# Side-chain swaps in a minibinder for an actinomycete terminal protein

The starting design is a 76-residue minibinder whose three helices sit against the terminal protein of Actinomycetes.

Target sequence: MARKPLSRTAYSRIADSLADYGSVVDNQINVVRAAKELRVTQTAVREVLRAERGKMQSEFFGKLTGRRGSDTSGRPGSANLKAQLLAAYGPGKRSEINTAAAARDLGVSRRTVERWLAPEGRQRIAKPRAETLKALAHKAKRAASTQSARRAAMSTMRSSKQGKALAKYGGKIRIDAVQGPGPREYARDRLITLALTPDQVEAMWSAYERGGDKGMTDWMNTRAQDYVGGWEFFQINSFDVER

Starting design: MEDKKYSKKEYDEVISLIRRWYYKYVKGRSPEEQEKEMEKLIKILRKKGLSSYTSRIMIQIFFLHLDQVAAAKAKQ

Predicted complex (target, then binder):
């Protein structure tokens, strides 16, 4: 016998019962209730939320600074070595990673950094020490953590071909989020596109530099008032900035 | 004060889908394959009305839980 499928409204009510909409960037899940309803430990819920928050921060950082693929989570490990080097030091002139800056800051030779980045399929002769991996993860996290660090990282976008075009001609931002006009019960998963003048691109970059993810999402809420008065973002899923 | 906006049956349907997906497409696969199958499941749940964020969180919590159950049984 075929069962009647759940309505979209029923699934939305399930999502709302787990969520605690206190932050546009990081919709907090009620950990105690989620653990109970999902029949898992609170530790498992917290671990997943921490990991997802780190992913979101890394996406904001990479998409706004131009260092796409960065890992700013602060979690050490060999598997994310390149992503953390990118976050901390950015690209080089002719390479994906500024190996000279990394070598100077980490206290190793440039050739050592290059060996860490050897192509897949080659056996690695040297691996970073655990202390170096931990230090790198911390430095990568710090790249997104302060106004001065975010401003320094933003030079990657501002000096890039894409960034110069955005600054000169403007562009658009596509925002995938739980969003809507007025009360939260009308908010749903939607994709909107907002045109950006050059001045609005600069305002967006400056908001991220000053306030990080929160600065960016506050700017998004302000910009959306020109789209529809009363429009709010309750949970960002992703965004993309394009020419 | 907890005001539930859904039935236990509705919740169990979502959980059952996530569990079946794990065992059919995810368990024992490479991290890259697991990520691909998770993204497919997110799209399915999103069409059913869950946000992408909530879907991703629920899926990851359950996959982690199921991995832990499997690991605990392997030690017996």
């Amino acid at each position: 016998m075929a069962r009647k499928p759940l309505s979209r409204t029923a699934y939305s009510r399930i999502a709302d019962s787990l969520a605690d909409y206190g932050s546009v960037v990081d919709n907090q899940i009620n950990v105690v209730r989620a653990a109970k309803e999902l029949r898992v430990t609170q530790t498992a819920v917290r671990e997943v939320l921490r990991a997802e928050r780190g992913k979101m921060q890394s996406e904001f950082f990479g998409k706004l600074t131009g260092r796409r693929g960065s890992d700013t989570s602060g979690r050490p490990g060999s598997a994310n070595l390149k992503a953390q080097l990118l976050a901390a030091y950015g690209p080089g002139k002719r390479s994906e990673i500024n190996t000279a800056a990394a070598a100077r800051d980490l206290g190793v030779s440039r050739r050592t950094v290059e060996r860490w980045l050897a192509p897949e399929g080659r056996q690695r002769i040297a691996k970073p020490r655990a202390e170096t991996l931990k230090a790198l993860a911390h430095k990568a996290k710090r790249a997104a953590s302060t106004q001065s660090a975010r401003r320094a990282a933003m030079s990657t976008m501002r000096s890039s071909k894409q960034g110069k075009a955005l600054a000169k001609y403007g562009g658009k931002i596509r925002i995938d989020a739980v969003q809507g006009p007025g009360p939260r019960e009308y908010a749903r998963d939607r994709l909107i596109t907002l045109a950006l003048t050059p001045d609005q691109v600069e305002a967006m970059w400056s908001a991220y530099e000053r306030g990080g993810d929160k600065g960016m999402t506050d700017w998004m809420n302000t910009r959306a008032q020109d789209y529809v008065g009363g429009w709010e973002f309750f949970q960002i899923n992703s965004f993309d900035v394009e020419r | 004060m907890e005001d539930k906006k859904y039935s236990k049956k509705e919740y169990d349907e979502v959980i059952s889908l996530i569990r079946r997906w794990y065992y059919k497409y995810v368990k024992g696969r490479s991290p890259e394959e697991q990520e691909k199958e998770m993204e497919k499941l997110i799209k399915i749940l999103r069409k059913k009305g869950l946000s992408s964020y909530t879907s991703r969180i629920m899926i990851q919590i359950f996959f982690l839980h199921l991995d832990q159950v499997a690991a605990a049984k392997a030690k017996q």

Binder helix 3 lays Ile57, Ile61 and Phe62 across a hydrophobic surface that includes target Leu38, Val40, Val48 and Leu49. Helix 1 meets the target's N-terminal region, while Arg46 in helix 2 pairs with target Asp189.

All structures and outcomes here come from computation, with nothing measured. Each candidate carries one or two swaps in the binder and is compared with the reference, the best design up to that point.

## 1. Glu10→Arg + Tyr53→Ile

Glu10 in helix 1 rests against target Leu6 and Ala10, and Tyr53 in helix 3 against target Asn27 and Gln235. Computed binding goes down. The candidate cannot be placed reliably on the target, and either the reversed charge or the missing aromatic ring could be responsible.

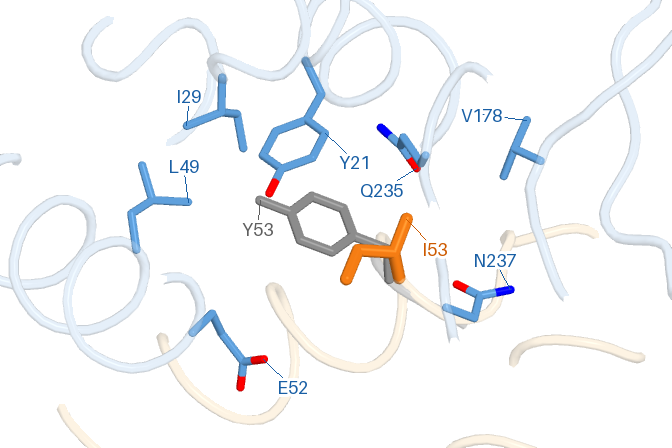
Tyr53→Ile near target Ile29, Gln235 and Asn237, with the old side chain gray, the new one orange and target residues blue. Here and below, any dashes link polar atoms that lie close in one sampled model; the text counts only contacts that most of the models share.

## 2. Tyr6→Leu + Tyr53→Trp

Tyr6 in helix 1 has no consistent target partner, whereas Tyr53 touches target Asn27 and Gln235. The pair makes a poorer predicted binder, with an uncertain binding position. Tryptophan stays aromatic but is larger and lacks the hydroxyl; its effect cannot be separated from that of the leucine.

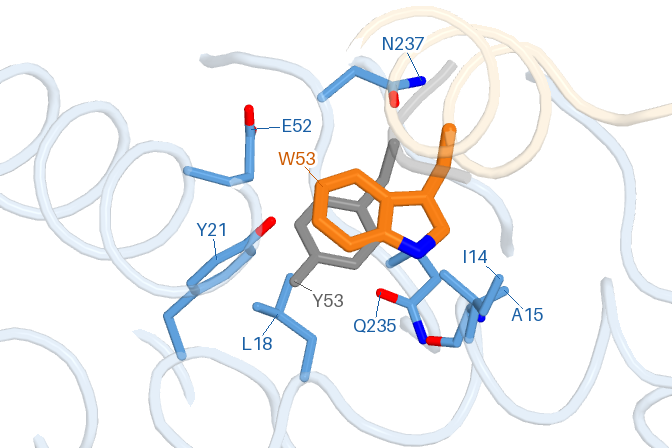
Tyr53→Trp with target Leu18, Tyr21 and Gln235.

## 3. Tyr6→Leu

Here Tyr6, which makes no lasting contact with the target, is replaced alone. Computed binding falls, and the starting design remains the reference. No dependable arrangement of the complex emerges, and the contacts do not explain the loss.

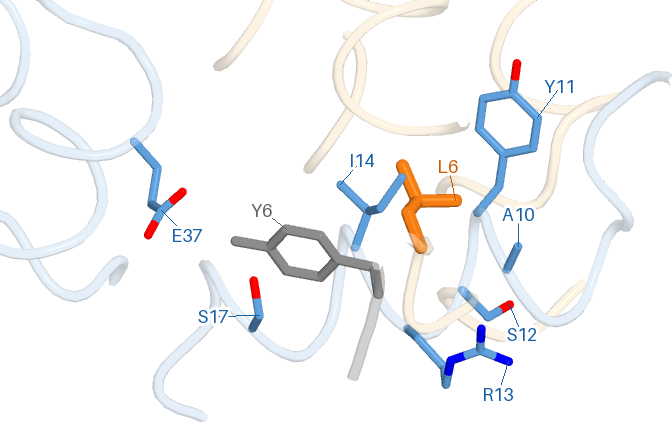
Tyr6→Leu, overlaid on the earlier design's pose, near target Tyr11, Arg13 and Ile14.

## 4. Phe62→Met

Phe62 in helix 3 lies against target Leu38 and Val40. Computed binding goes up sharply, and this candidate becomes the reference.

Met62 keeps only the contact with target Leu38, and the binder resettles. Its Asp12 gains a salt bridge to target Arg39, its Ile15 reaches target Leu38, and its Ile61 meets target Ala44. A flexible, unbranched side chain probably suits this hydrophobic spot better than a rigid ring, letting helices 1 and 3 seat together.

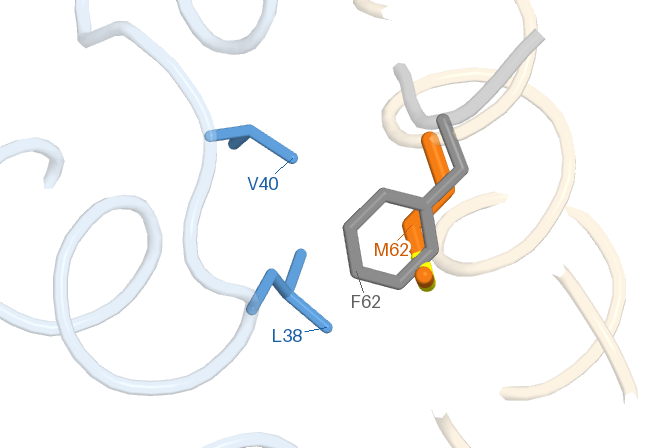
Phe62→Met beside target Leu38 and Val40.

## 5. Tyr6→Leu + Leu64→Ala

Tyr6 still lacks a regular partner, while Leu64 in helix 3 covers target Ala44, Glu47 and Val48. The result is a much poorer predicted binder whose placement is unresolved. Alanine is probably too short to cover that patch, although Tyr6→Leu may share the blame.

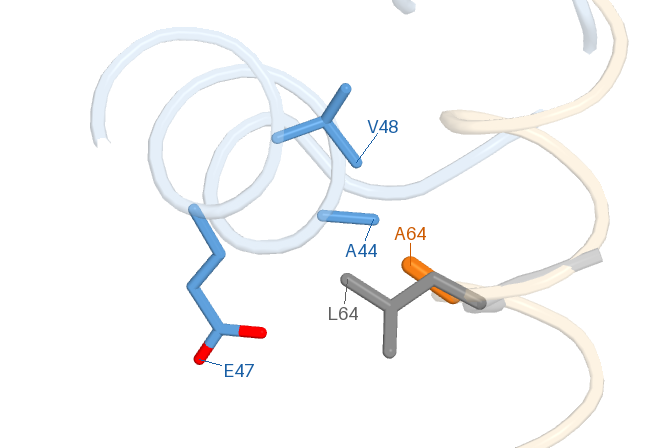
Leu64→Ala facing target Ala44, Glu47 and Val48.

## 6. His65→Phe

His65 in helix 3 touches target Val40 and hydrogen-bonds to the backbone of target Thr41. Computed binding drops steeply.

Phe65 still meets target Val40, and a shift brings binder Met58 onto target Ile14. The phenyl ring has no polar atom to replace the histidine's hydrogen bond, which plausibly accounts for the loss.

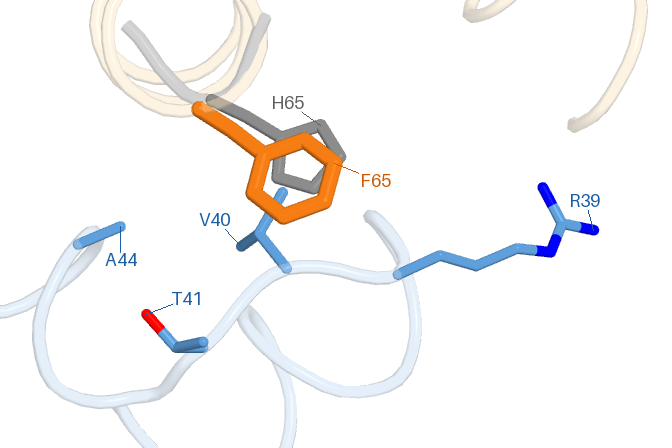
His65→Phe beside target Val40 and Thr41.

## 7. Ile57→Tyr

In the reference, Ile57 in helix 3 leans on target Glu52. Tyrosine here gives a poorer predicted binder.

The ring reaches target Leu18, Val48 and Leu49 as well as Glu52, but the binder moves and its Arg56 loses a salt bridge to that glutamate. The added bulk may buy local packing at the expense of the overall fit.

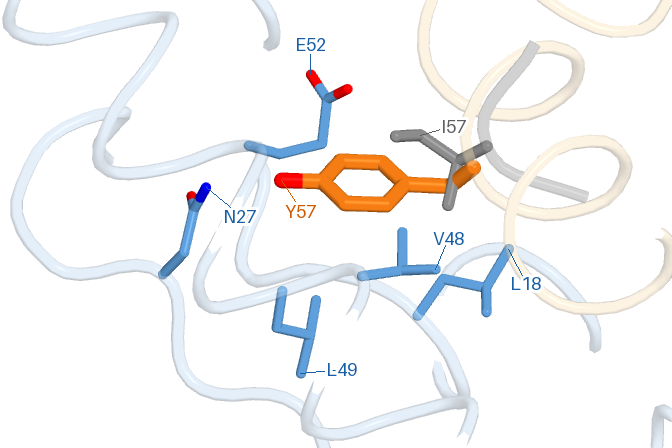
Ile57→Tyr among target Leu18, Val48, Leu49 and Glu52.

## 8. Arg56→Asn + His65→Tyr

Arg56 in helix 3 pairs with target Glu52, close to the like charge of target Lys55. His65 contacts target Val40 and bonds to the Thr41 backbone. Computed binding goes down by a wide margin.

Asn56 only grazes target Glu52, and Tyr65 lies against target Val40 and Thr41 without the hydrogen bond. The loss of these polar links probably outweighs a new contact between Met58 of the shifted binder and target Leu18.

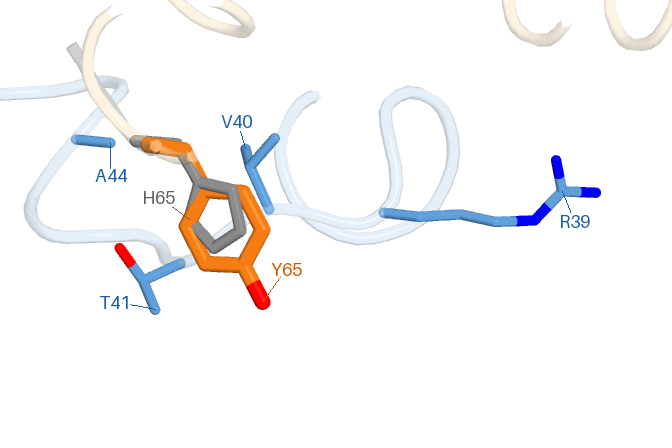
His65→Tyr with target Val40, Thr41 and Ala44.

## 9. Met58→Arg

Met58 in helix 3 sits against target Leu38. This candidate is a far poorer predicted binder, and its position on the target is unreliable. A likely cause is the cost of stripping water from a charged group to place it against a hydrophobic surface.

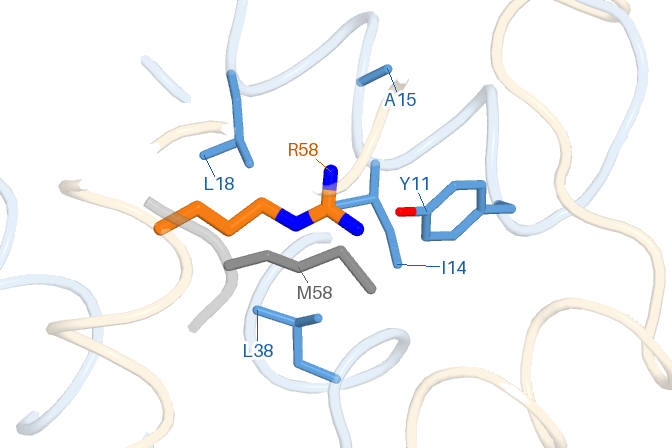
Met58→Arg, overlaid on the earlier design's pose, near target Ile14, Leu18 and Leu38.

## 10. Tyr6→Leu

This swap now comes alone in the Met62 background, where Tyr6 has no stable target contact. Computed binding goes down.

Leu6 brushes target Thr9, Tyr11 and Ser12, and the binder shifts so that its Ile61 leaves target Val40. Tyrosine may help hold the binder's own helices in place, though the contacts do not establish this.

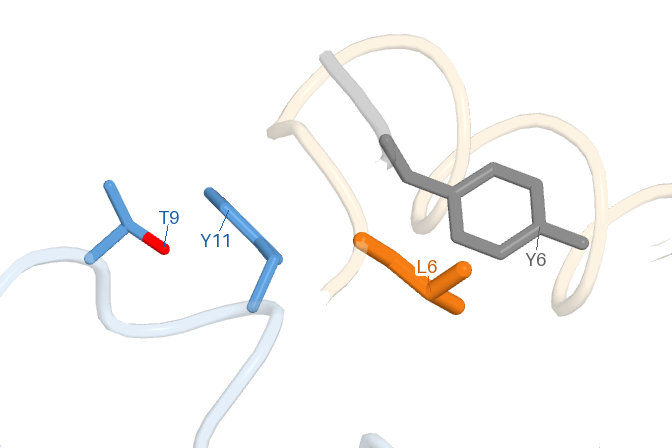
Tyr6→Leu near target Thr9 and Tyr11.

## 11. Ser51→Tyr

Ser51, in the loop before helix 3, makes only glancing contact with target Val178 and Asp189. A large fall in computed binding follows.

Tyr51 itself hardly engages target Asp189. The displaced binder brings Tyr53 to target Val178 and Ile57 to target Val48, but loses its salt bridges to target Arg39 and Asp189, and its Ile15 leaves target Leu38. The loop seems to have little room for a large ring.

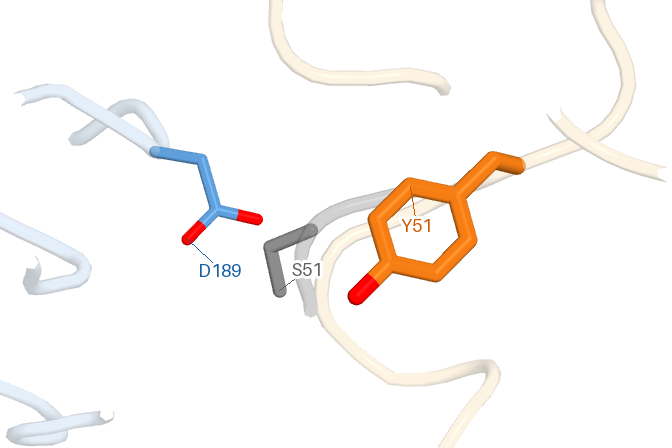
Ser51→Tyr near target Asp189, with the old binder overlaid on the new pose.

## 12. Gln60→Ile + Gln68→Tyr

In helix 3, Gln60 touches target Val48 and Gln68 hydrogen-bonds to target Glu47. Together the swaps give a much poorer predicted binder.

Ile60 meets target Val48 and Glu52, but Tyr68 finds no lasting partner. The binder moves, gaining helix 1 contacts with target Arg13 and Ile14 while losing those that arrived with Met62. That exchange and the missing hydrogen bond may both contribute.

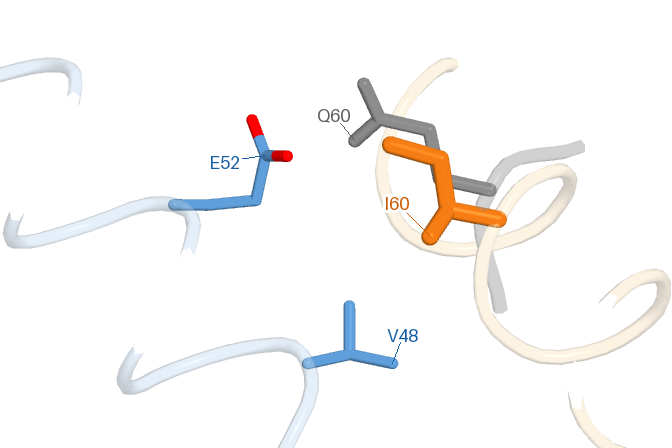
Gln60→Ile beside target Val48 and Glu52.

## 13. Glu2→Asp + Asp12→Ile

In helix 1, Glu2 has no regular target contact, while Asp12 pairs with target Arg39. Computed binding goes down markedly.

Asp2 forms a salt bridge with target Arg3, but Ile12 is left without a partner, and the shifted binder loses the bond from His65 to target Thr41. An ion pair between chain ends may be a weak substitute for one beside the hydrophobic patch.

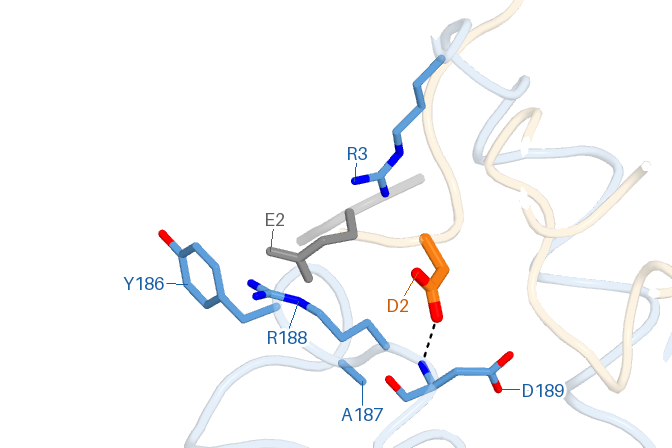
Glu2→Asp with target Arg3 and Arg188.

## 14. Arg46→Tyr + His65→Asn

Arg46 forms a salt bridge with target Asp189, and His65 engages target Val40 and the Thr41 backbone. The candidate is a far poorer predicted binder.

Asn65 preserves the histidine's interactions, whereas Tyr46 disengages and the binder's movement separates its Arg56 from target Glu52. The lost salt bridges are the likelier cause, although neither swap is tested alone.

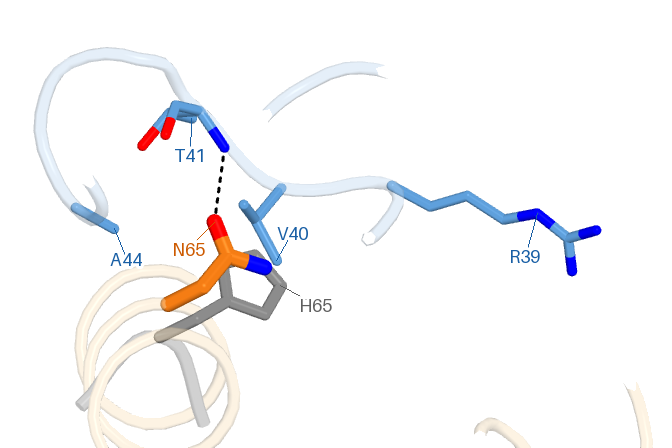
His65→Asn beside target Val40 and Thr41.

## 15. Ser52→Arg + Ile57→Leu

Ser52, at the start of helix 3, hydrogen-bonds to target Asp189 through its backbone and side chain. Ile57 touches target Glu52. Computed binding goes up, and both swaps enter the reference.

Arg52 keeps the backbone bond and extends to target Asn237, while Leu57 adds contact with target Leu49. As the binder adjusts, its Glu10 bonds to the backbone of target Ser7, its Val14 meets target Leu6, and its Lys48 forms a backbone-to-backbone bond with that leucine. Arginine's reach and leucine's different branching may both improve the seating.

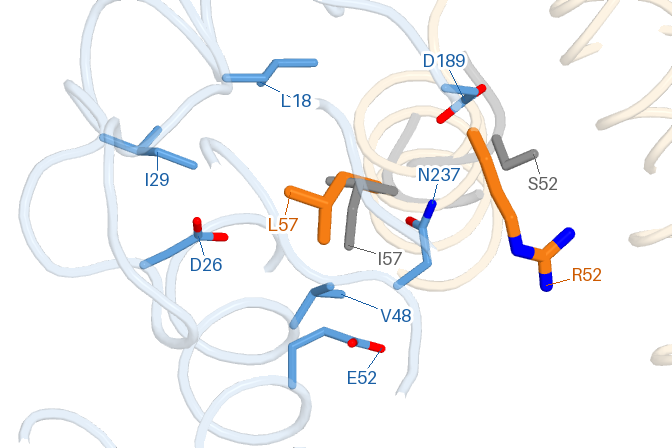
Ser52→Arg + Ile57→Leu with target Glu52, Asp189 and Asn237.

## 16. Ser7→His + Lys8→Asp

In helix 1, Ser7 skims target Ala10 and Lys8 has no persistent partner. This pair makes a better predicted binder and is carried forward as the reference.

His7 rests on target Thr9, and Asp8 forms a salt bridge with target Arg13. Farther away, binder Tyr53 gains packing and a hydrogen bond with target Asp20. An acid plausibly suits this arginine-bearing region better than lysine, but the histidine may also contribute.

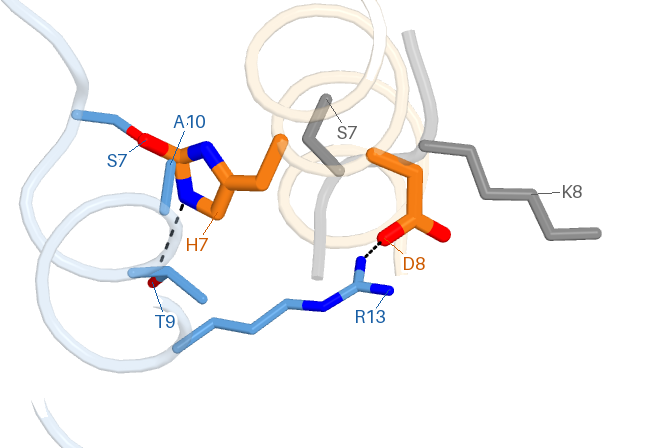
Ser7→His + Lys8→Asp near target Thr9, Ala10 and Arg13.

## 17. Tyr6→Trp + Gly49→Leu

Tyr6 has no firm hold on the target, and Gly49, in the loop after helix 2, lightly touches target Tyr11. Computed binding falls a long way.

Trp6 lies against target Arg13, while Leu49 still only skims target Tyr11. The binder shifts, so its Lys48 loses the bond to target Leu6 and its Arg52 loses the links to target Asp189 and Asn237. The loop may need glycine's backbone freedom, or the larger ring may displace helix 1.

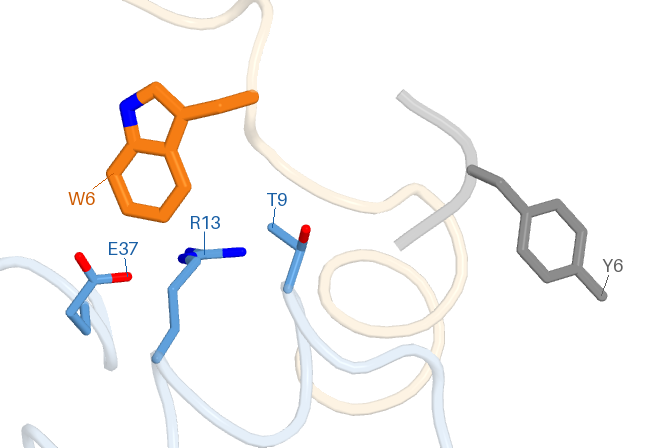
Tyr6→Trp near target Thr9, Arg13 and Glu37, with the old binder overlaid on the new pose.

## 18. His7→Asn + Asp12→Glu

His7 contacts target Thr9, and Asp12 pairs with target Arg39. Computed binding is essentially unchanged, so the reference stays.

Asn7 makes only faint contact with target Thr9, and Glu12 keeps the salt bridge. Unless opposing effects cancel, this suggests that charge matters more than length at position 12 and that the histidine's packing is dispensable.

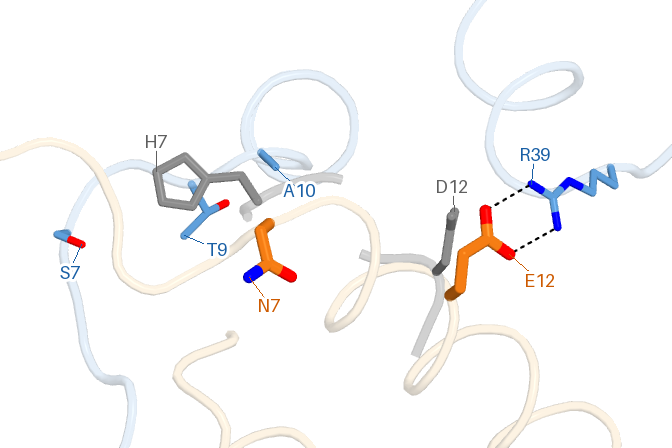
His7→Asn + Asp12→Glu with target Thr9 and Arg39.

## What the target wants from a binder

The best design is candidate 16, a far better predicted binder than the start, with a confidently modelled interface. It carries Ser7→His + Lys8→Asp + Ser52→Arg + Ile57→Leu + Phe62→Met.

Final design: MEDKKYHDKEYDEVISLIRRWYYKYVKGRSPEEQEKEMEKLIKILRKKGLSRYTSRLMIQIMFLHLDQVAAAKAKQ

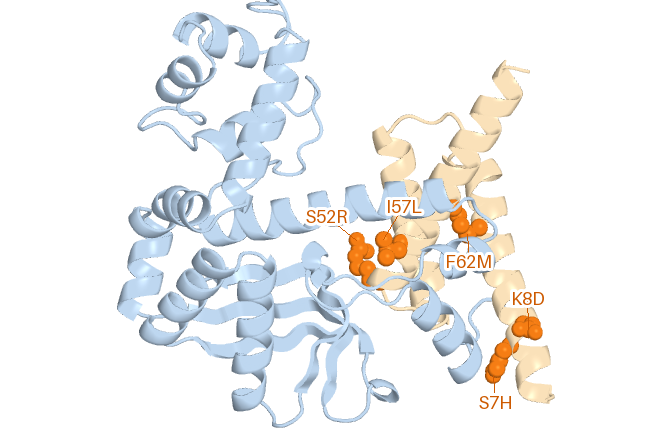
The final complex, with the target pale blue, the binder pale orange and side chains that differ from the start as orange spheres.

The predictions favor nonaromatic hydrophobic side chains at the center of helix 3. Binder Leu57, Met58, Ile61, Met62 and Leu64 cover the surface around target Leu38, Val48 and Leu49, and methionine at 62 is the only gain traceable to a single swap. Binder Tyr11, Ile15 and Leu50 extend this cover toward target Ile14 and Leu6.

Around that core, the predictions favor complementary charges: acids at binder positions 8 and 12 for target Arg13 and Arg39, and arginines at 46 and 56 for target Asp189 and Glu52. They also favor a side chain at 65 that can hydrogen-bond to the target Thr41 backbone, with binder Arg52, Tyr53 and Gln68 engaging target Asp189, Asp20 and Glu47, respectively.

Single swaps in the binder argue against leucine at 6, tyrosine at 51 or 57, arginine at 58 and phenylalanine at 65. Paired swaps suggest, less directly, keeping Gly49 and Leu64. Above all, the predictions disfavor added bulk that gains local packing while costing a salt bridge or hydrogen bond.